# Substitutions in a minibinder against an archaeal helix-hairpin-helix protein

The target is an archaeal helix-hairpin-helix DNA-binding motif class 1 domain-containing protein, possibly a single domain of it.

Target sequence: MSVDNELLRVKGIGPKAAERLNKAGIDKIEQVANARPEELAFVKGIGMITAKRIKANAQYLMNFERGLSIVLDKIKENFAKNCPKCGGEMEKKFIILGPERRISANQCKVCKFYMPI

Starting minibinder, 66 residues: HKEKELMMEIRITVRVGKVENVFDVTIPGEDFTPKKVSIVKKAIKKWVGDDDKVIINYRLREYEVQ

Computed backbone of the complex, before any changes:
């Protein structure tokens, strides 16, 4: 099992606890957030107090990530179509930055502003 | 006490020179915090430039679940 540091992002879950949770089949923040504290407390080294805390922290982090992602994705999607600098139409293209360097980007047809994809 | 749902209404204004982009987003609960404001501002400034004006207004609003 690779070290899936997703659980390490939850306050209260250290490397050993994350590994033990992974071995019990719990490897995603959503699983910790949705688990009953009793289910988390069955994992070696996790007591009921810690189980309640990491569940609450996972719920907070999941809602934080979800709300943040919704906001940022909406803005990024808009700027993929409408230039934030001039309001002109954006187009998806490859941009040459050097002799052997190309990137995929959205670039404004009018002002040539670009945002890497 | 579960007949209502809390929603956070967020208005983000991104001004670059004379161009203004306004985004209205609604997310569940009390999810939009000052820390999230800072993260959103940093992301937008990375996309459009550090000197651009980003204003974020938000309010908590109760919605009735039908």
């Amino acid at each position: 099992m690779s070290v899936d540091n997703e659980l390490l992002r939850v306050k209260g879950i250290g490397p050993k606890a994350a590994e033990r949770l992974n071995k019990a089949g719990i490897d995603k923040i959503e699983q910790v957030a949705n688990a009953r504290p009793e289910e988390l407390a069955f994992v070696k080294g996790i007591g009921m107090i810690t189980a309640k805390r990491i569940k609450a922290n996972a719920q907070y982090l999941m809602n934080f990530e979800r709300g943040l992602s919704i906001v940022l994705d909406k803005i990024k999607e808009n700027f993929a179509k409408n230039c934030p600098k001039c309001g002109g139409e954006m187009e998806k293209k490859f941009i040459i930055l050097g002799p052997e360097r190309r990137i995929s980007a959205n670039q404004c047809k009018v002002c040539k502003f670009y945002m890497p994809i | 006490h579960k007949e209502k749902e809390l929603m956070m209404e967020i208005r983000i204004t991104v001004r670059v020179g004379k161009v203004e982009n306004v985004f209205d987003v609604t997310i569940p609960g009390e999810d939009f915090t000052p820390k999230k404001v800072s993260i959103v501002k940093k992301a937008i400034k990375k996309w459009v430039g550090d000197d651009d004006k980003v204003i974020i207004n938000y309010r908590l609003r109760e919605y009735e679940v039908q």

Two binder strands and a helix meet a helical stretch of the target that presents hydrophobic F64, L68, V71, L72, I75 and F79 beside polar K74 and N78. The target's loop around P84 and strand residue M115 extend the site.

All structures and outcomes here come from computation, with no affinity measured. Each mutant is built on the best design so far, called the template, and compared with it.

## 1. D24P

Problem: Binder D24, in the second strand, makes a backbone hydrogen bond to target K74. What does D24P do?

Solution: It is predicted to be harmless, and the template stays. Proline only grazes K74, suggesting that the hydrogen bond is dispensable.

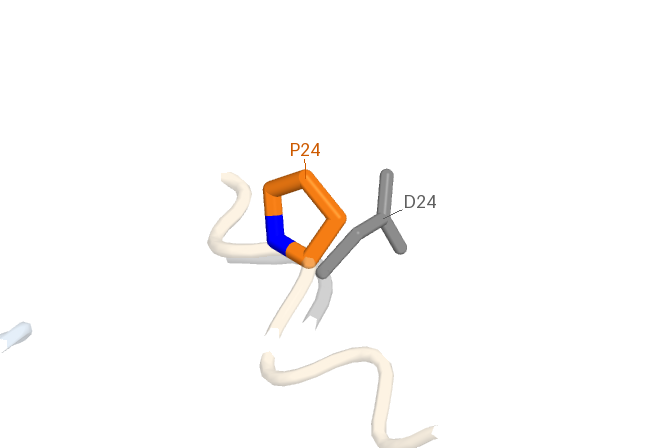
D24P, with the old side chain gray and the new one orange; target residues, blue in other close-ups, are too distant to appear. Throughout, dashed lines are the polar contacts of just the one model drawn; the description keeps to bonds found in a majority of the models.

## 2. W47Q

Problem: W47, in the binder's helix, rests against target L72, I75, K76 and M115. How does W47Q fare?

Solution: The mutant is predicted to bind worse and is dropped. It has no reliable modelled pose, but smaller, polar glutamine probably cannot cover this largely hydrophobic patch.

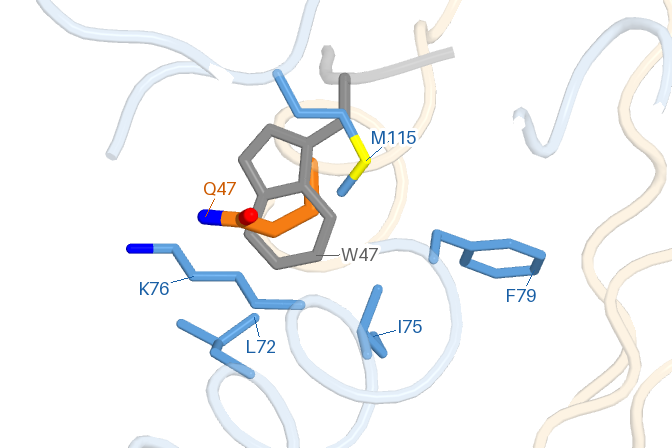
W47Q beside target L72, I75, K76, F79 and M115.

## 3. F32L

Problem: Binder loop residue F32 brushes target V71. Does F32L change the prediction?

Solution: It comes out about level and is not kept. Leucine brushes target L68, while the binder's helix gains and loses contacts. The aromatic ring appears unnecessary here.

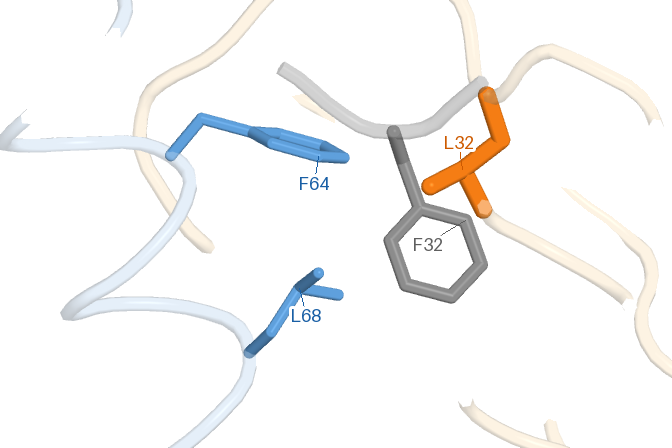
F32L near target F64 and L68, with the old binder overlaid on the new pose.

## 4. N21I

Problem: N21, in the binder's second strand, lies against target F79. What follows from N21I?

Solution: The mutant underperforms in silico, so asparagine stays. No dependable pose emerges to explain why; the position may need a small polar group rather than a branched hydrocarbon.

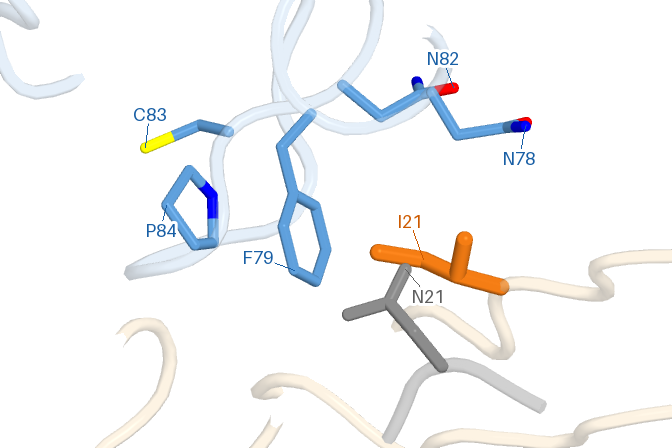
N21I with target N78, F79, N82, C83 and P84.

## 5. I12Q

Problem: I12, in the binder's first strand, contacts target I75. How does I12Q compare?

Solution: It comes out behind in the prediction and is set aside. Its placement is uncertain, but burying an amide against I75 would plausibly cost hydrogen bonds to water without replacing them.

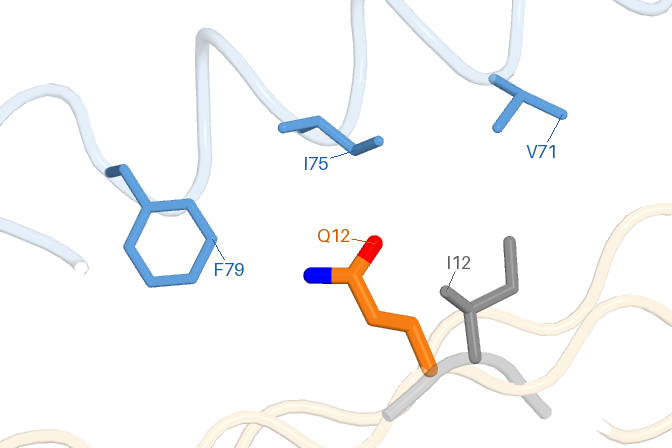
I12Q near target V71, I75 and F79.

## 6. W47I

Problem: Binder helix residue W47 spans target L72, I75, K76 and M115. What is the effect of W47I?

Solution: The substitution is predicted to be harmful, and tryptophan remains. The complex cannot be modelled with confidence. Since glutamine and isoleucine both fall short, the broad ring probably matters beyond hydrophobicity alone.

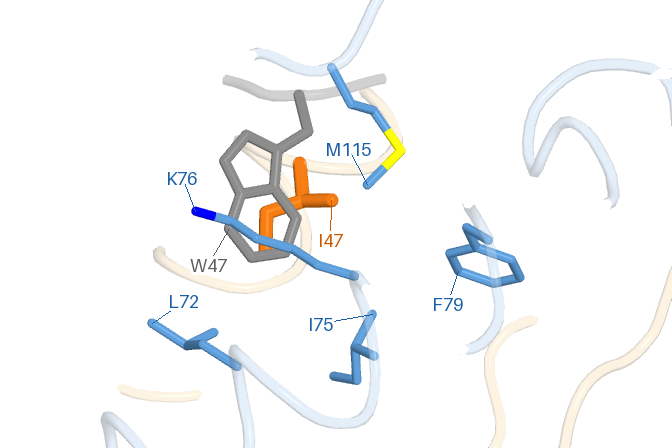
W47I beside target L72, I75, K76, F79 and M115.

## 7. F23M

Problem: F23, in the binder's second strand, sits against target I75, N78 and F79. How does F23M fare?

Solution: It comes out ahead in the prediction and becomes the template. Methionine keeps I75 and N78 but leaves F79. Binder N21 gains a hydrogen bond to target N78 and binder F32 settles on target V71, while binder V16 and A43 lose packing. A flexible side chain may let the neighbouring residues seat better.

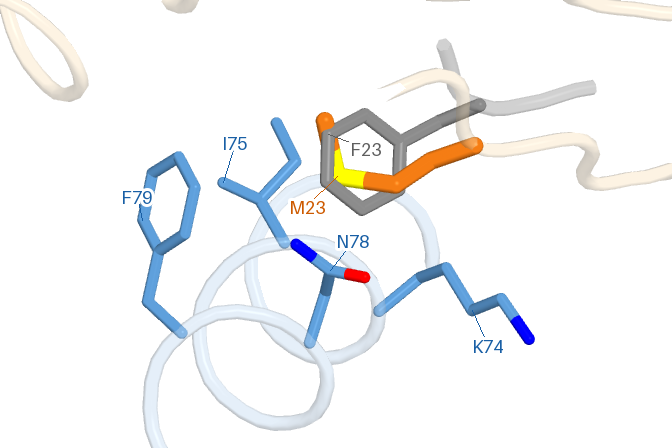
F23M among target K74, I75, N78 and F79.

## 8. N21D

Problem: Binder N21 now hydrogen-bonds to target N78 as well as touching F79. What does N21D do?

Solution: The mutant falls far behind in the prediction and is discarded, with no trustworthy pose. Aspartate has asparagine's shape but adds charge and lacks its hydrogen-bond donor. Together with N21I, this suggests a need for a neutral polar side chain.

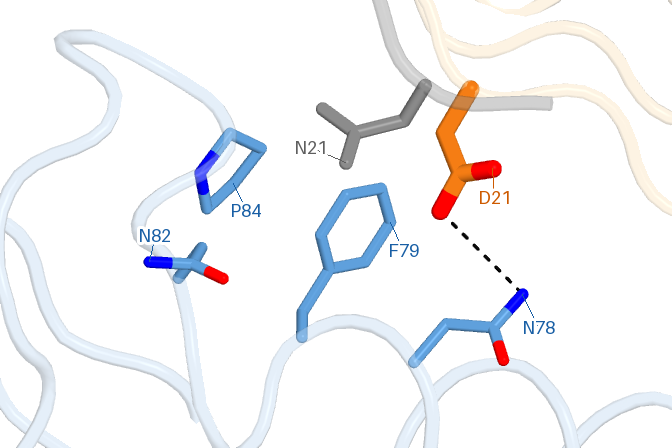
N21D with target N78, F79, N82 and P84.

## 9. T33A

Problem: Binder loop residue T33 has no stable contact with the target. What comes of T33A?

Solution: Predicted binding is about the same, so the template is unchanged. Alanine makes no lasting contact either, which probably explains the tie.

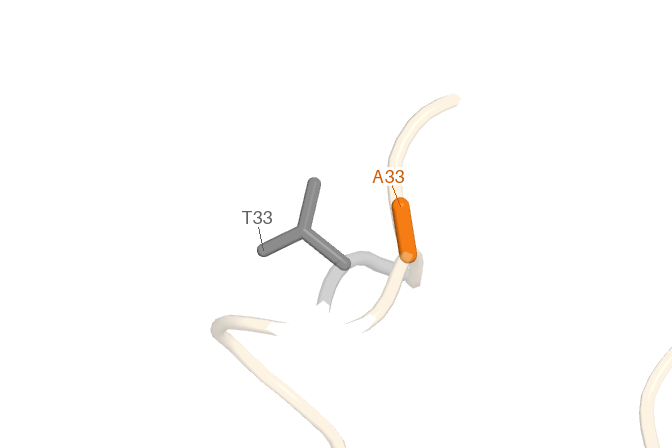
T33A, with no target residue near enough to draw.

## 10. A43Q

Problem: A43, in the binder's helix, only skims target L72. How does A43Q compare?

Solution: It draws level in silico and is not adopted. Glutamine reaches L72 and binder V48 meets target K85, but these extra contacts seem to add little.

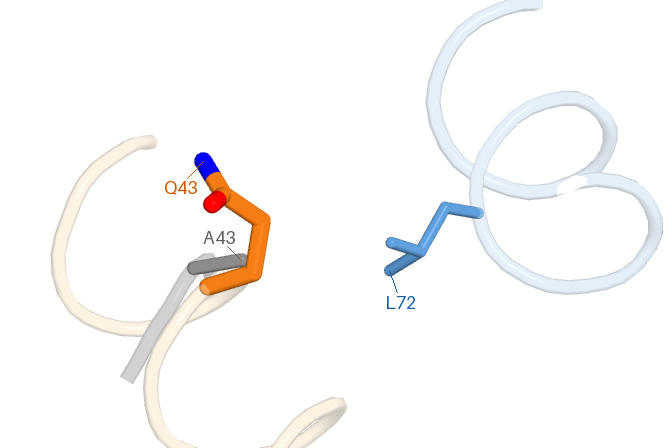
A43Q next to target L72.

## 11. E30K

Problem: Binder loop residue E30 leans on target N63. What does the charge reversal E30K do?

Solution: It is predicted to be harmless, and the template keeps glutamate. Lysine finds no steady partner, so neither the N63 contact nor the negative charge looks essential.

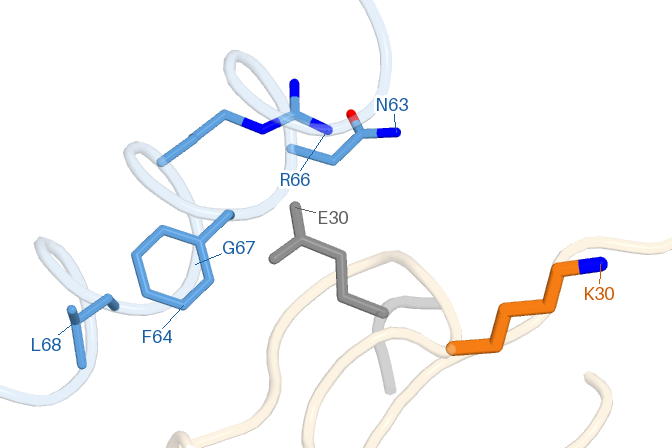
E30K near target N63, F64, R66, G67 and L68.

## 12. E30L

Problem: With binder E30 still against target N63, how does E30L fare?

Solution: This mutant is predicted to bind far worse and is dropped. There is no reliable pose to interpret. Because lysine is tolerated, the loop may need a water-loving side chain here, whatever its charge.

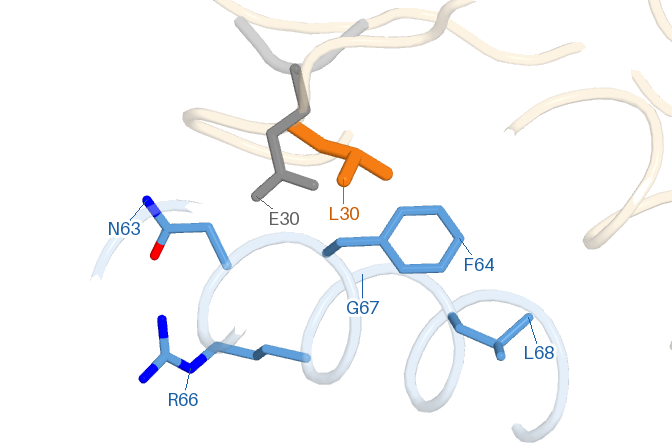
E30L near target N63, F64, R66, G67 and L68.

## 13. K36M

Problem: K36, in the binder's helix, lies on target F64. What is the effect of K36M?

Solution: The mutant outperforms the template in silico and replaces it. Methionine touches target F64, G67 and L68, although binder V25 and F32 lose their packing with target V71. An uncharged chain of similar length probably suits this nonpolar surface better.

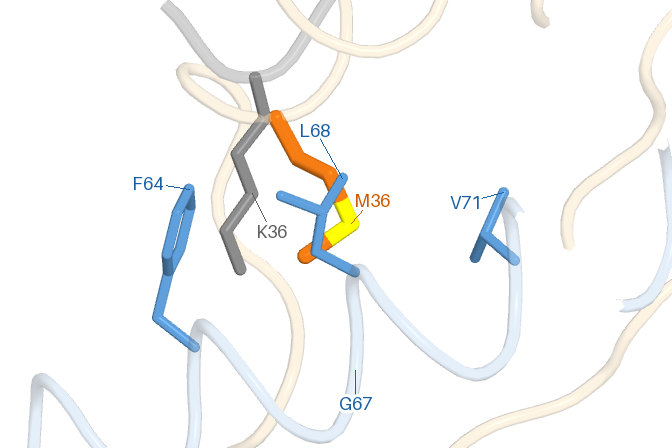
K36M beside target F64, G67, L68 and V71.

## 14. D31T

Problem: Binder loop residue D31 contacts target N63 and G67 and forms a salt bridge with R66. What follows from D31T?

Solution: The prediction hardly moves, and aspartate stays. Threonine contacts target N63 and F64. Either the salt bridge is worth little or the new packing offsets its loss.

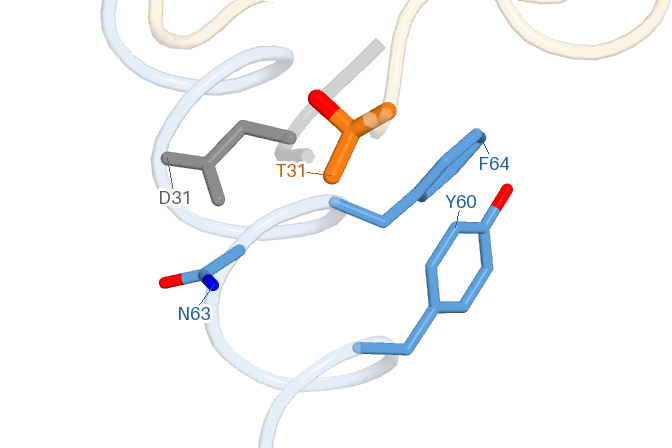
D31T near target Y60, N63 and F64, with the old binder overlaid on the new pose.

## 15. P34V

Problem: P34, at the start of the binder's helix, has no consistent target contact. How does P34V compare?

Solution: The two run about even in silico, so proline remains. Valine also lacks a steady contact. Binder V25 regains target V71 while binder D31 loses its salt bridge to target R66, changes that may cancel.

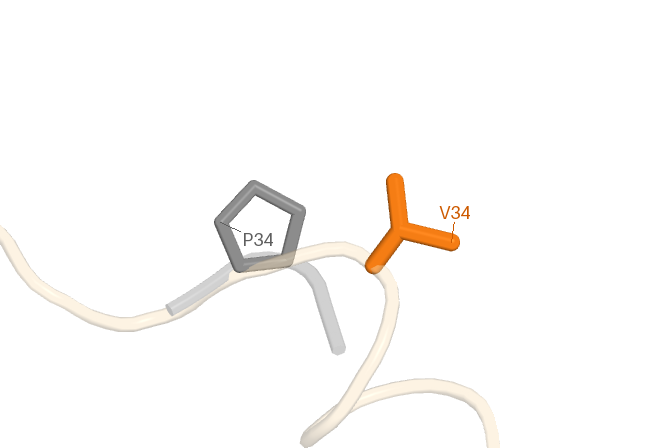
P34V, with the old binder overlaid on the new pose and no target residue within drawing range.

## 16. V25D

Problem: V25, in the binder's second strand, rests on target K74. What does V25D do?

Solution: It is predicted to be harmful and is not kept. Aspartate forms a salt bridge with K74, and binder V16 and V19 reach target P84, but binder I12 loses target I75 and binder V40 loses target V71. The binder's salt bridge to target R66 also goes. A charge beside the hydrophobic face probably costs more than the new pairing returns.

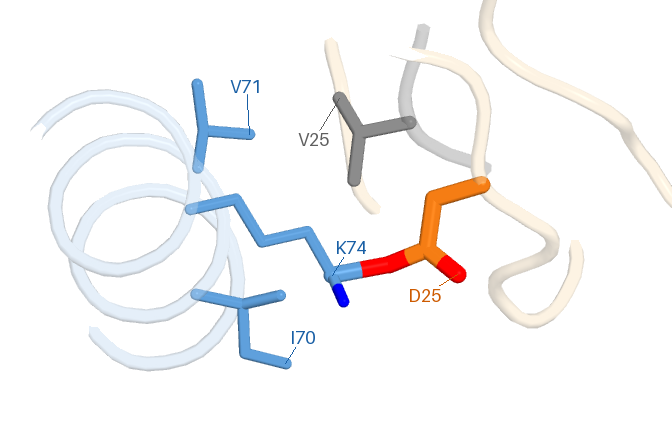
V25D with target I70, V71 and K74.

## 17. A43Q

Problem: Binder helix residue A43 lightly touches target L72. How does A43Q fare on the template carrying M36?

Solution: It is again predicted to be harmless, and alanine stays. Glutamine lies against L72, while binder N21 loses its hydrogen bond to target N78. Extra reach here seems to bring no net benefit.

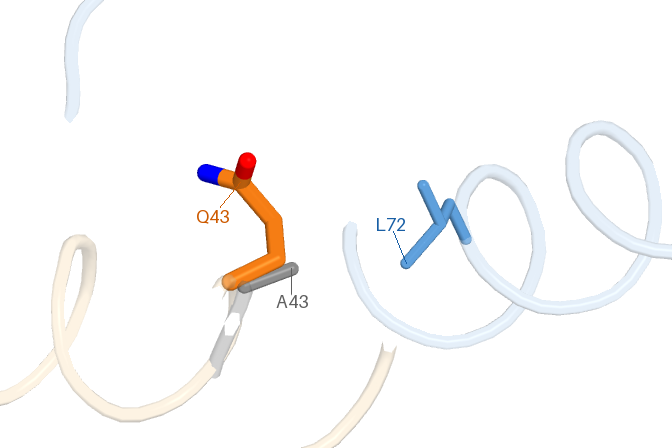
A43Q beside target L72.

## 18. D24S

Problem: Binder strand residue D24 now only grazes target K74. What comes of D24S?

Solution: The mutant is predicted to bind about as well, leaving the template as it is. Serine also grazes K74. As with proline, the side chain here appears to matter little.

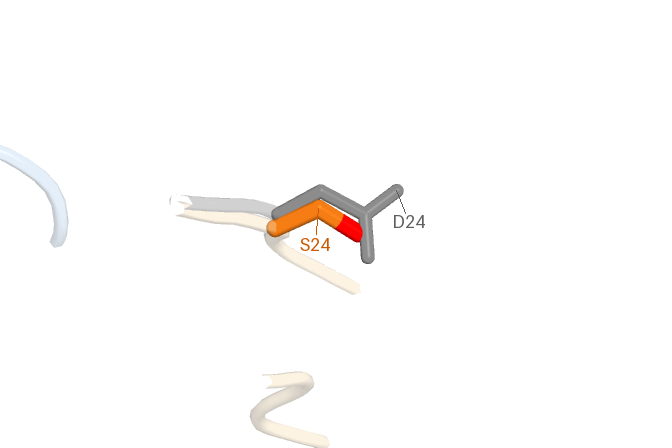
D24S, with no target residue close enough to show.

## 19. T33A

Problem: In the current template, binder loop residue T33 contacts target Y60. What does T33A do in this setting?

Solution: It is predicted to be helpful and is carried forward. Alanine sits against target F64, and binder V25 regains target V71. The same substitution was neutral before K36M, so M36 may position the loop where a smaller side chain fits better.

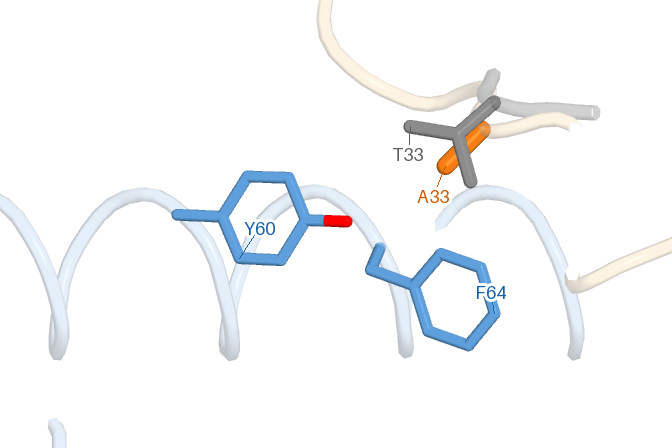
T33A near target Y60 and F64.

## The resulting design

The best design carries F23M, T33A and K36M. It comes out far ahead of the start in the prediction, with a confidently modelled interface.

Final sequence: HKEKELMMEIRITVRVGKVENVMDVTIPGEDFAPKMVSIVKKAIKKWVGDDDKVIINYRLREYEVQ

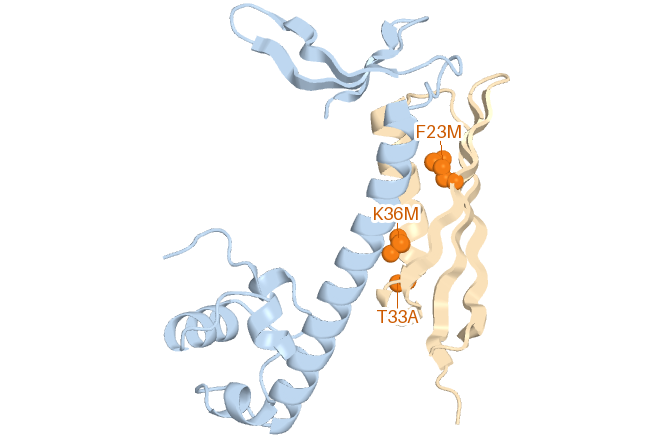
The whole final complex, with the target pale blue, the binder pale orange and side chains that differ from the start as orange spheres.

## What this target wants

The predictions favor hydrophobic coverage along the target's helical face. Binder W47 supplies a broad ring over target L72, I75, K76 and M115, while nonpolar binder I12 and V25 cover target I75 and V71, respectively. Methionine is preferred at binder position 23, against target I75 and N78, and at 36, against target F64, G67 and L68. With M36 present, a small alanine is favored at binder position 33.

Some polarity is favored too: a neutral amide at binder position 21, beside target N78 and F79, and a charged residue of either sign at 30. Binder positions 24, 31, 32, 34 and 43 tolerate the substitutions tried without predicted gain.

In the binder, the predictions argue against shrinking W47, making I12 polar, placing aspartate at 21 or 25, and putting branched hydrophobic residues at 21 or 30. An added contact or salt bridge does not by itself improve predicted binding, and a substitution's value can depend on the template that receives it.